Student: How does a binder grip a site where aromatic rings, prolines and small hydrophobic side chains lie beside acidic groups and exposed backbone? That is the problem posed by the molybdopterin synthase sulfur carrier subunit from Sulfobacillus.

The target sequence is: MSIMVLFFSFAADRMNARQKLYDLDGTMTVKEFFEKFLVKPLGDPFDAWLFSVNQEWVDGDAQLHDGDEVAVVPPVSGG

The starting nanobody is: QVQLVESGGGLVQAGGSLRLSCAASGSTSGIKVTGWYRQAPGKQRELVAAIDSSGGTFYADSVKGRFTLSRDNAKNTVYLQMNSLKPEDTAVYYCNVYAGTNYWGQGTQVTVSS

In silico complex, binder last:
Amino acid sequence: MSIMVLFFSFAADRMNARQKLYDLDGTMTVKEFFEKFLVKPLGDPFDAWLFSVNQEWVDGDAQLHDGDEVAVVPPVSGG
Amino acid sequence: QVQLVESGGGLVQAGGSLRLSCAASGSTSGIKVTGWYRQAPGKQRELVAAIDSSGGTFYADSVKGRFTLSRDNAKNTVYLQMNSLKPEDTAVYYCNVYAGTNYWGQGTQVTVSS
Repeated sequence: MSIMVLFFSFAADRMNARQKLYDLDGTMTVKEFFEKFLVKPLGDPFDAWLFSVNQEWVDGDAQLHDGDEVAVVPPVSGG
Repeated sequence: QVQLVESGGGLVQAGGSLRLSCAASGSTSGIKVTGWYRQAPGKQRELVAAIDSSGGTFYADSVKGRFTLSRDNAKNTVYLQMNSLKPEDTAVYYCNVYAGTNYWGQGTQVTVSS
């Protein structure tokens, strides 16, 4: 299963890429993908980010499928 | 269920300003994210700006510094103030909310002439 992940704003700086292709071993949720591949290089927990799949907002329970485009969006908060 | 009504679009000269409104009605207490997308003819829809329930905001690089989100909770309305408009901002602007599922408005046309 392959997904394209887009990194916005400072997420792109932390990943040193604006997008990356990930080849995954079977299916997983957005949260499982984040915890496995993104939490370490991004440096903030899952709840600090917004996610979309194919240009629609999703929660962490959303299932990823082959060909999905996932956006990782860091909202700038005042806290 | 959530219903969305966009307003504030129109024709404006380059350098001008418009303020878009997205008024939400129905079951609005569960809204987690309100966003603005835009779609120019022949292009994919793109995320322009978003505001979450805690007041955190995001802006696409192409609009940062020119566009500002604000929210009026009493009216369940999110505003997109668009300043220093350019011809490349010409698009249909769609309001979107996430409240367990995605809801979309019908879109409002913004046309920026030189």

Tutor: It has to cover the nonpolar surface while finding partners for the polar groups it shields from water. Every structure and outcome here comes from structure prediction, with no binding measurements behind it. Residues are numbered sequentially along each chain, without an antibody numbering scheme, and each mutant is made from and compared with the best design so far.

Student: I'd like your opinion on whether p.Ser29Ala with p.Gly56Arg pushes affinity up or down.

Tutor: Up, and by a large predicted margin, so both are carried forward. In the binder's CDR2, Gly56 only grazes the target. Arg56 rests against target Pro75 and Val76 and hydrogen bonds to the backbone of target Asp47 and Ala48, using both its hydrocarbon stem and its polar tip. Binder Leu47 and Phe58 also gain contacts with target Val73 and Pro74, respectively. Position 29 in CDR1 makes no lasting contact either way, so arginine is the likelier contributor, though this pair doesn't isolate it.

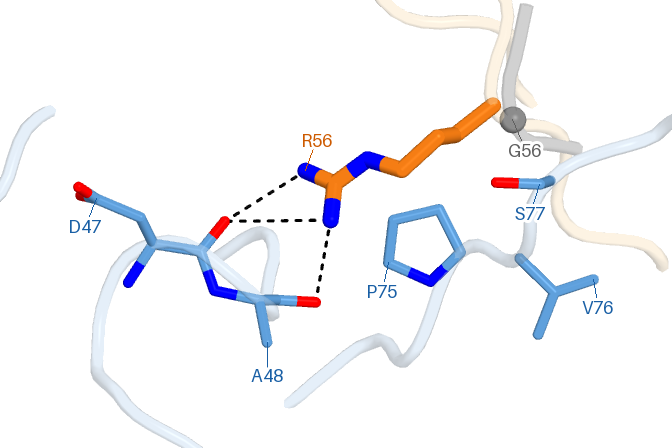
The p.Gly56Arg substitution beside target Asp47, Ala48, Pro75 and Val76, with the old side chain gray, the new one orange and target residues blue. These views use one predicted model apiece and draw its polar contacts as dashes; the description keeps to bonds found in a majority of the models.

Student: How would you describe the impact of p.Gly30Ser, p.Asp52Val and p.Tyr98Lys on binding?

Tutor: Strongly negative, the prediction says. Beforehand, Tyr98 in CDR3 lies against target Trp57, Val58 and Asp59 and hydrogen bonds to that aspartate. Binder Asp52 skims target Leu50 and Pro75, while binder Gly30 has no stable contact. The mutant cannot be placed reliably on the target, so I can't single out a cause.

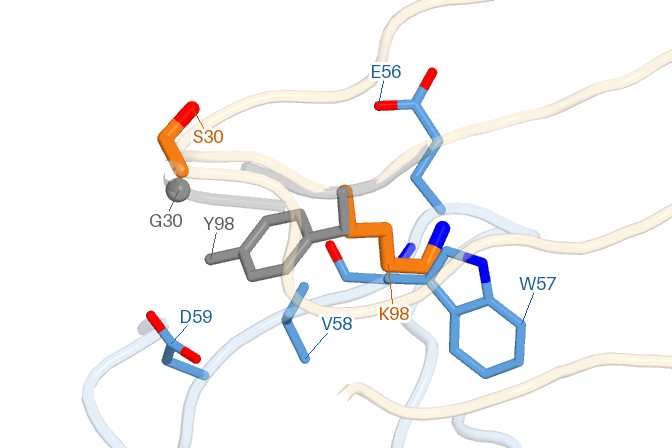
The p.Tyr98Lys and p.Gly30Ser substitutions laid onto the earlier design's pose, with target Glu56, Trp57, Val58 and Asp59.

Student: Could p.Asp52Thr with p.Arg56Gly boost binding?

Tutor: No, the pair is predicted to reduce it. Thr52 in CDR2 sits more closely against target Leu50 and Pro75, and binder Asp61 gains a salt bridge to target Arg18. Gly56, however, gives up arginine's hydrogen bonds and most of its packing. That loss plausibly outweighs the gains.

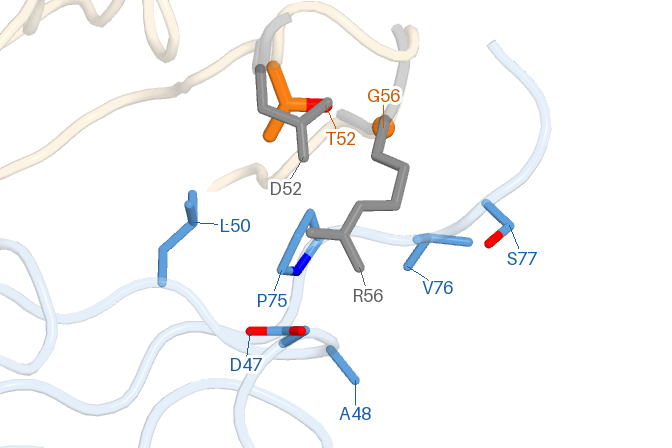
The p.Arg56Gly and p.Asp52Thr substitutions with target Asp47, Ala48, Leu50, Pro75 and Val76.

Student: Evaluate the effect of p.Thr57Leu on affinity.

Tutor: Predicted affinity decreases. This CDR2 residue forms a backbone-to-backbone hydrogen bond with target Val76 in both versions, so the contacts don't explain the drop. Perhaps threonine, which branches near the backbone, better supports the extended shape that such pairing needs.

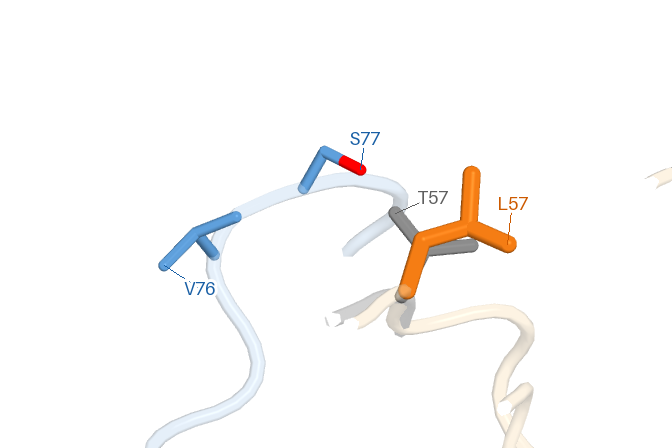
The p.Thr57Leu substitution beside target Val76 and Ser77.

Student: Do p.Gly55Leu, p.Arg56Lys and p.Tyr98Phe do anything to binding at all?

Tutor: Yes, they greatly weaken predicted binding, leaving no trustworthy pose. On the binder, Phe98 lacks the hydroxyl that tyrosine can offer target Asp59, and Lys56 has fewer hydrogen bond donors than arginine. Gly55 has no regular target partner, but glycine permits turns that leucine may resist. Any of these could matter.

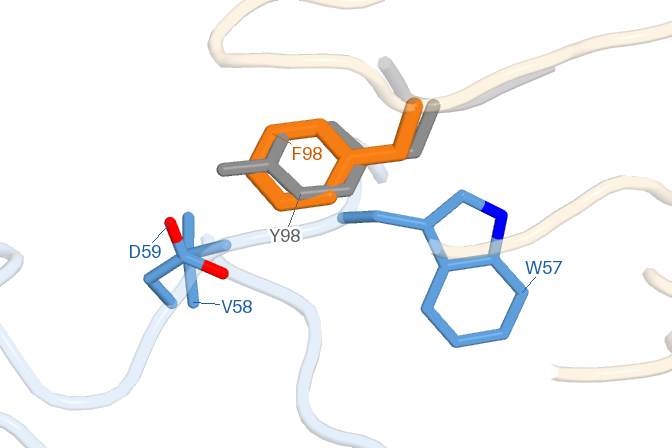
The p.Tyr98Phe substitution beside target Trp57, Val58 and Asp59.

Student: Is binding gained or reduced with p.Gly30Ser alone?

Tutor: Reduced, in the prediction. Neither residue holds a target contact from this CDR1 position, yet binder Arg56 loses its packing against target Val76. I would infer an indirect effect through loop shape.

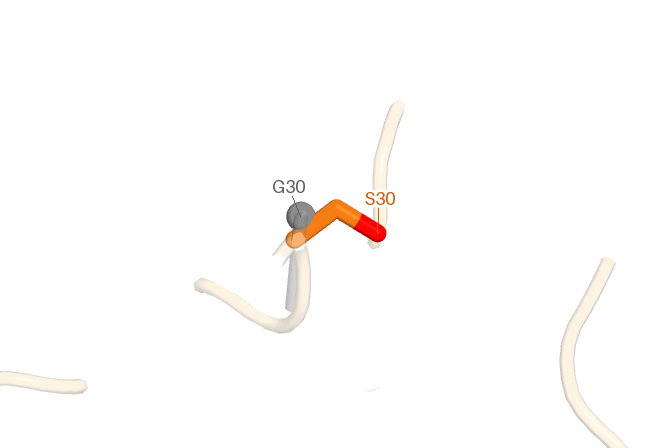
The p.Gly30Ser substitution, with no target residue close enough to be drawn.

Student: In your opinion, do p.Gly30Ser, p.Asp52Met and p.Arg56Gly push affinity up or down?

Tutor: Far down, as modelled, and no convincing complex emerges. The mutant combines a serine that is unfavorable alone with removal of the arginine that reaches target Asp47, Ala48, Pro75 and Val76. Whether methionine could improve on the faint contacts of binder Asp52 stays unknown.

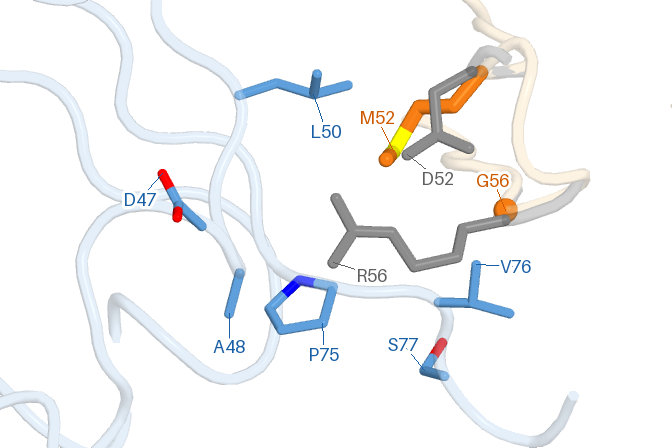
The p.Arg56Gly and p.Asp52Met substitutions with target Asp47, Ala48, Leu50, Pro75 and Val76.

Student: How would you describe the impact of p.Asp52Val, p.Ser54Asp and p.Tyr98Lys?

Tutor: Positive, by prediction, and this becomes the best design so far. Binder Val52 settles against target Leu50 and Pro75, nonpolar partners that should suit it better than aspartate. Binder Lys98 keeps contact with target Trp57 and Val58 and forms a salt bridge with target Asp59, while binder Lys32 loses its own bridge to that residue. Framework Tyr37 gains contact with target Gln55, and position 54 stays out of steady contact.

Val52 and Lys98 also appear in the much poorer mutant that has Ser30 and lacks Asp54, so a group's result cannot be assigned to each member.

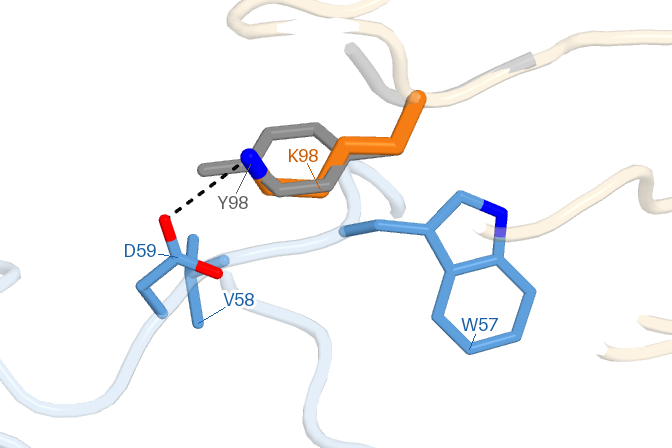
The p.Tyr98Lys substitution beside target Trp57, Val58 and Asp59.

Student: Could p.Ala50Met boost affinity?

Tutor: No, computed binding falls sharply. Ala50 in CDR2 puts its methyl group against target Trp57, and with methionine there is no dependable pose. The tryptophan probably needs the space that the longer side chain would fill.

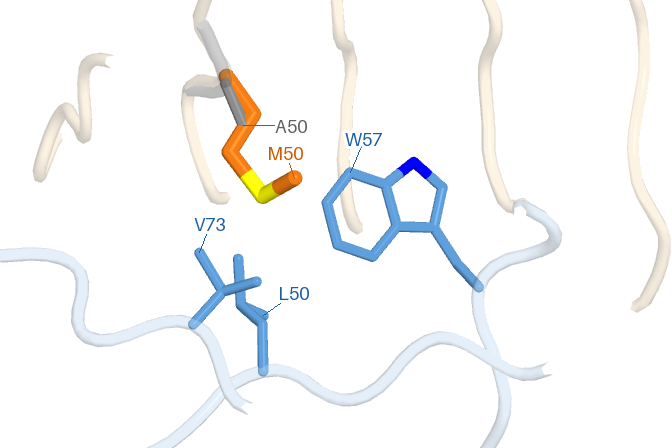
The p.Ala50Met substitution laid onto the earlier design's pose, with target Leu50, Trp57 and Val73.

Student: Evaluate the effect of p.Arg56Gly by itself.

Tutor: Predicted affinity decreases greatly. In the best design so far, Arg56 hydrogen bonds to the backbone of target Ala48 and lies along target Pro75 and Val76. With glycine, the binder's placement becomes uncertain. This single substitution shows that the arginine matters in its own right.

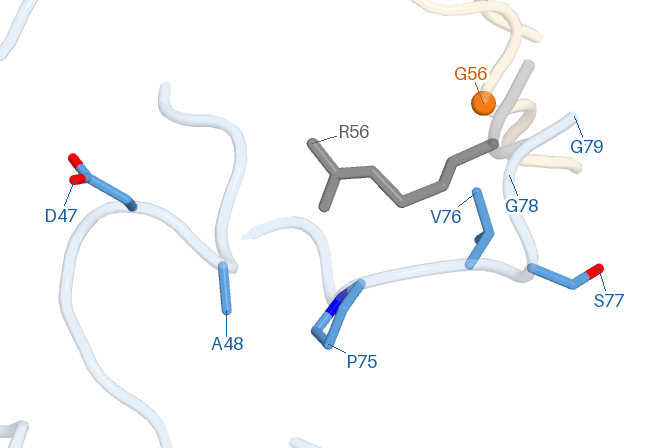
The p.Arg56Gly substitution with target Asp47, Ala48 and Pro75 through Gly79.

Student: Do p.Arg56Ile, p.Phe58Ile and p.Lys98Thr do anything to binding?

Tutor: Yes, they weaken it severely in the model, with no reliable complex to inspect. The side chain of Ile56 cannot donate hydrogen bonds, Ile58 lacks the ring that covers target Phe8, Val73 and Pro74, and Thr98 has no charge for target Asp59. Their shares of the loss can't be separated.

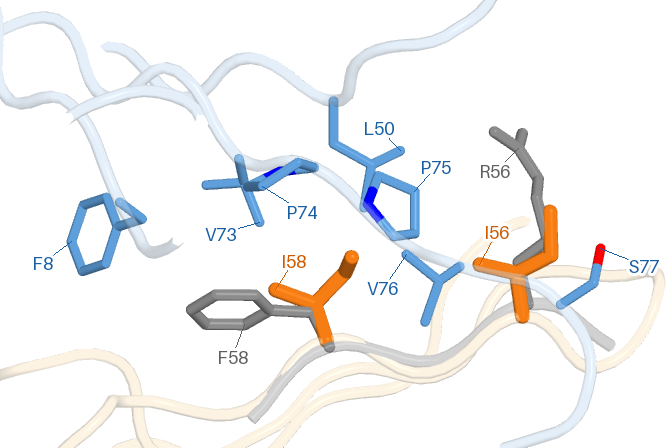
The p.Arg56Ile and p.Phe58Ile substitutions laid onto the earlier design's pose, with target Phe8, Val73, Pro74, Pro75 and Val76.

Student: Is binding gained or reduced with p.Tyr59His and p.Lys98Thr?

Tutor: Greatly reduced, as computed. Binder Thr98 still touches target Trp57 but loses target Val58 and the salt bridge to target Asp59. The binder's own position 59 has no persistent contact before or after. That points toward the lost lysine, although histidine could contribute indirectly.

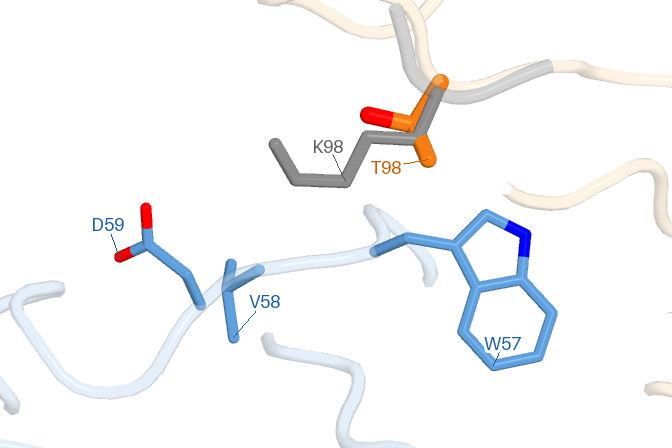
The p.Lys98Thr substitution beside target Trp57, Val58 and Asp59.

Student: Would you say p.Asn102Gln pushes affinity up or down?

Tutor: Down, and the predicted drop is large. At this CDR3 position, both amides lie against target Glu56 and Trp57 and hydrogen bond to the tryptophan's backbone. The contacts offer no explanation, though glutamine's extra methylene might strain the fit.

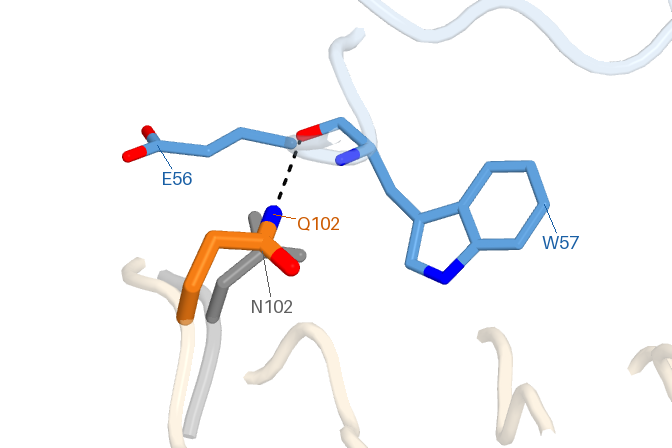
The p.Asn102Gln substitution beside target Glu56 and Trp57.

Student: How would you describe the impact of p.Val52Pro, p.Phe58Trp and p.Tyr59Arg?

Tutor: Negligible, according to the prediction, so they aren't carried forward. Binder Pro52 covers target Leu50 and Pro75 as valine does. Binder Trp58 keeps phenylalanine's partners, adds target Pro75 and hydrogen bonds to target Ser9. Binder Arg59 and Thr57 bond to the backbone of target Gly79, while binder Tyr37 gains a bond to the backbone of target Gln55 but leaves target Trp57. Added hydrogen bonds may only repay the cost of displacing water.

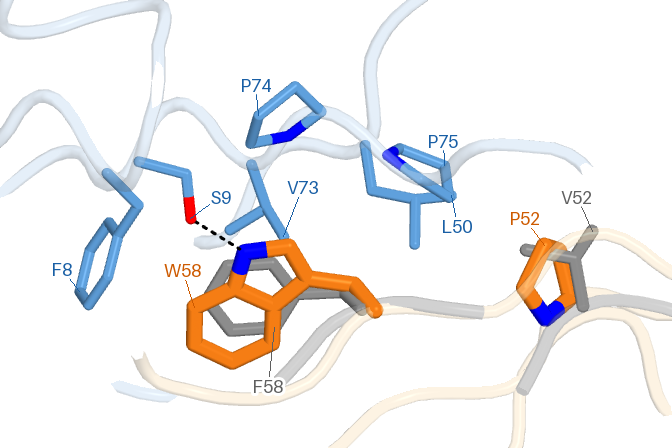
The p.Phe58Trp and p.Val52Pro substitutions with target Phe8, Ser9, Leu50, Val73, Pro74 and Pro75.

Student: Could p.Lys32Thr boost binding?

Tutor: Yes, it is predicted to, and the substitution is kept. Neither side chain at this CDR1 position maintains a target contact, so the reason isn't evident. With binder Lys98 now paired to target Asp59, a second positive charge nearby may be a liability.

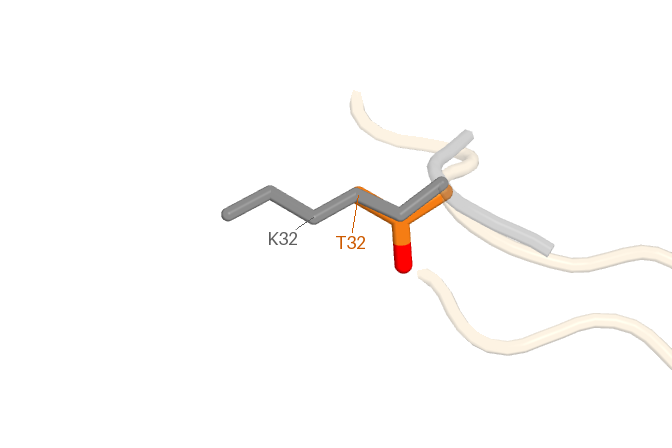
The p.Lys32Thr substitution, with no target residue near enough to be drawn.

Student: Evaluate the effect of p.Val33Tyr on affinity.

Tutor: Expected affinity decreases steeply. Val33 in CDR1 nestles against target Leu50 and Trp57, whereas the tyrosine mutant finds no credible docking position. Its large ring probably crowds this patch.

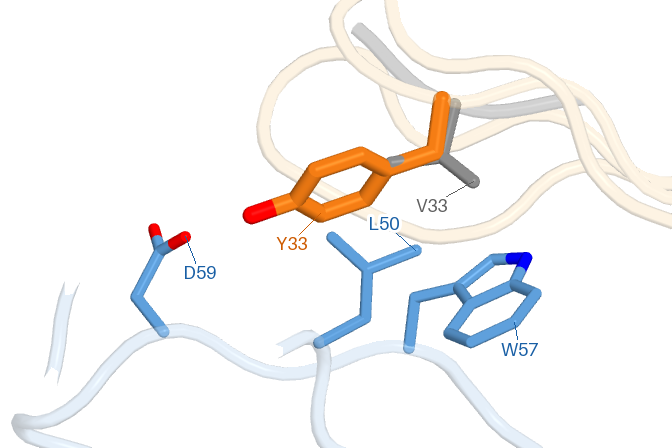
The p.Val33Tyr substitution beside target Leu50, Trp57 and Asp59.

Student: Which design is best overall?

Tutor: The one carrying p.Ser29Ala, p.Lys32Thr, p.Asp52Val, p.Ser54Asp, p.Gly56Arg and p.Tyr98Lys. It is predicted to bind far better than the starting nanobody, with a confidently modelled interface.

Its sequence is: QVQLVESGGGLVQAGGSLRLSCAASGSTAGITVTGWYRQAPGKQRELVAAIVSDGRTFYADSVKGRFTLSRDNAKNTVYLQMNSLKPEDTAVYYCNVKAGTNYWGQGTQVTVSS

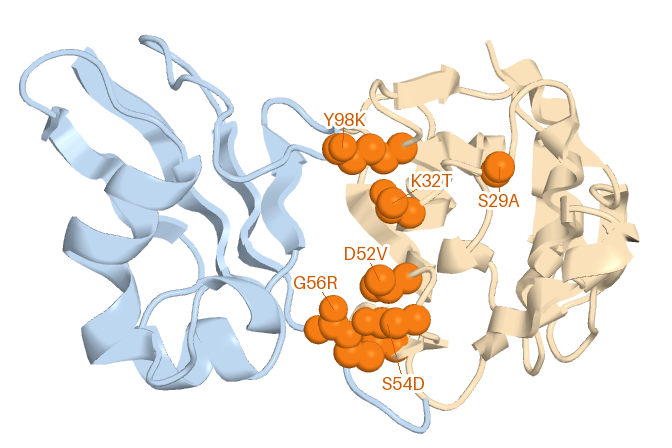
The whole final complex, with the target pale blue, the binder pale orange and side chains that differ from the start as orange spheres.

Student: What does this target want from a binder?

Tutor: The predictions favor a close fit around target Trp57. Compact binder residues Val33 and Ala50 meet it alongside framework Tyr37 and Leu47, while binder Asn96 and Asn102 supply hydrogen bonds. Next to it, they favor a long side chain at binder position 98 with a polar tip for target Asp59, here lysine.

Along the target's Val73 to Val76 stretch, they favor arginine at binder position 56, although only its packing persists in the final model. Binder Thr57 pairs with the backbone, and an aromatic ring at 58 also reaches target Phe8. A small nonpolar residue at 52 seems to suit target Leu50 and Pro75, though positions 52, 58 and 98 are never changed alone. From the framework, binder Arg45 hydrogen bonds to target Gln55, and binder Asp61 pairs with target Arg18.

On the binder, the predictions argue against bulk at 33 or 50, losing Arg56, serine at 30, leucine at 57 and even the modest lengthening of Asn102 to glutamine.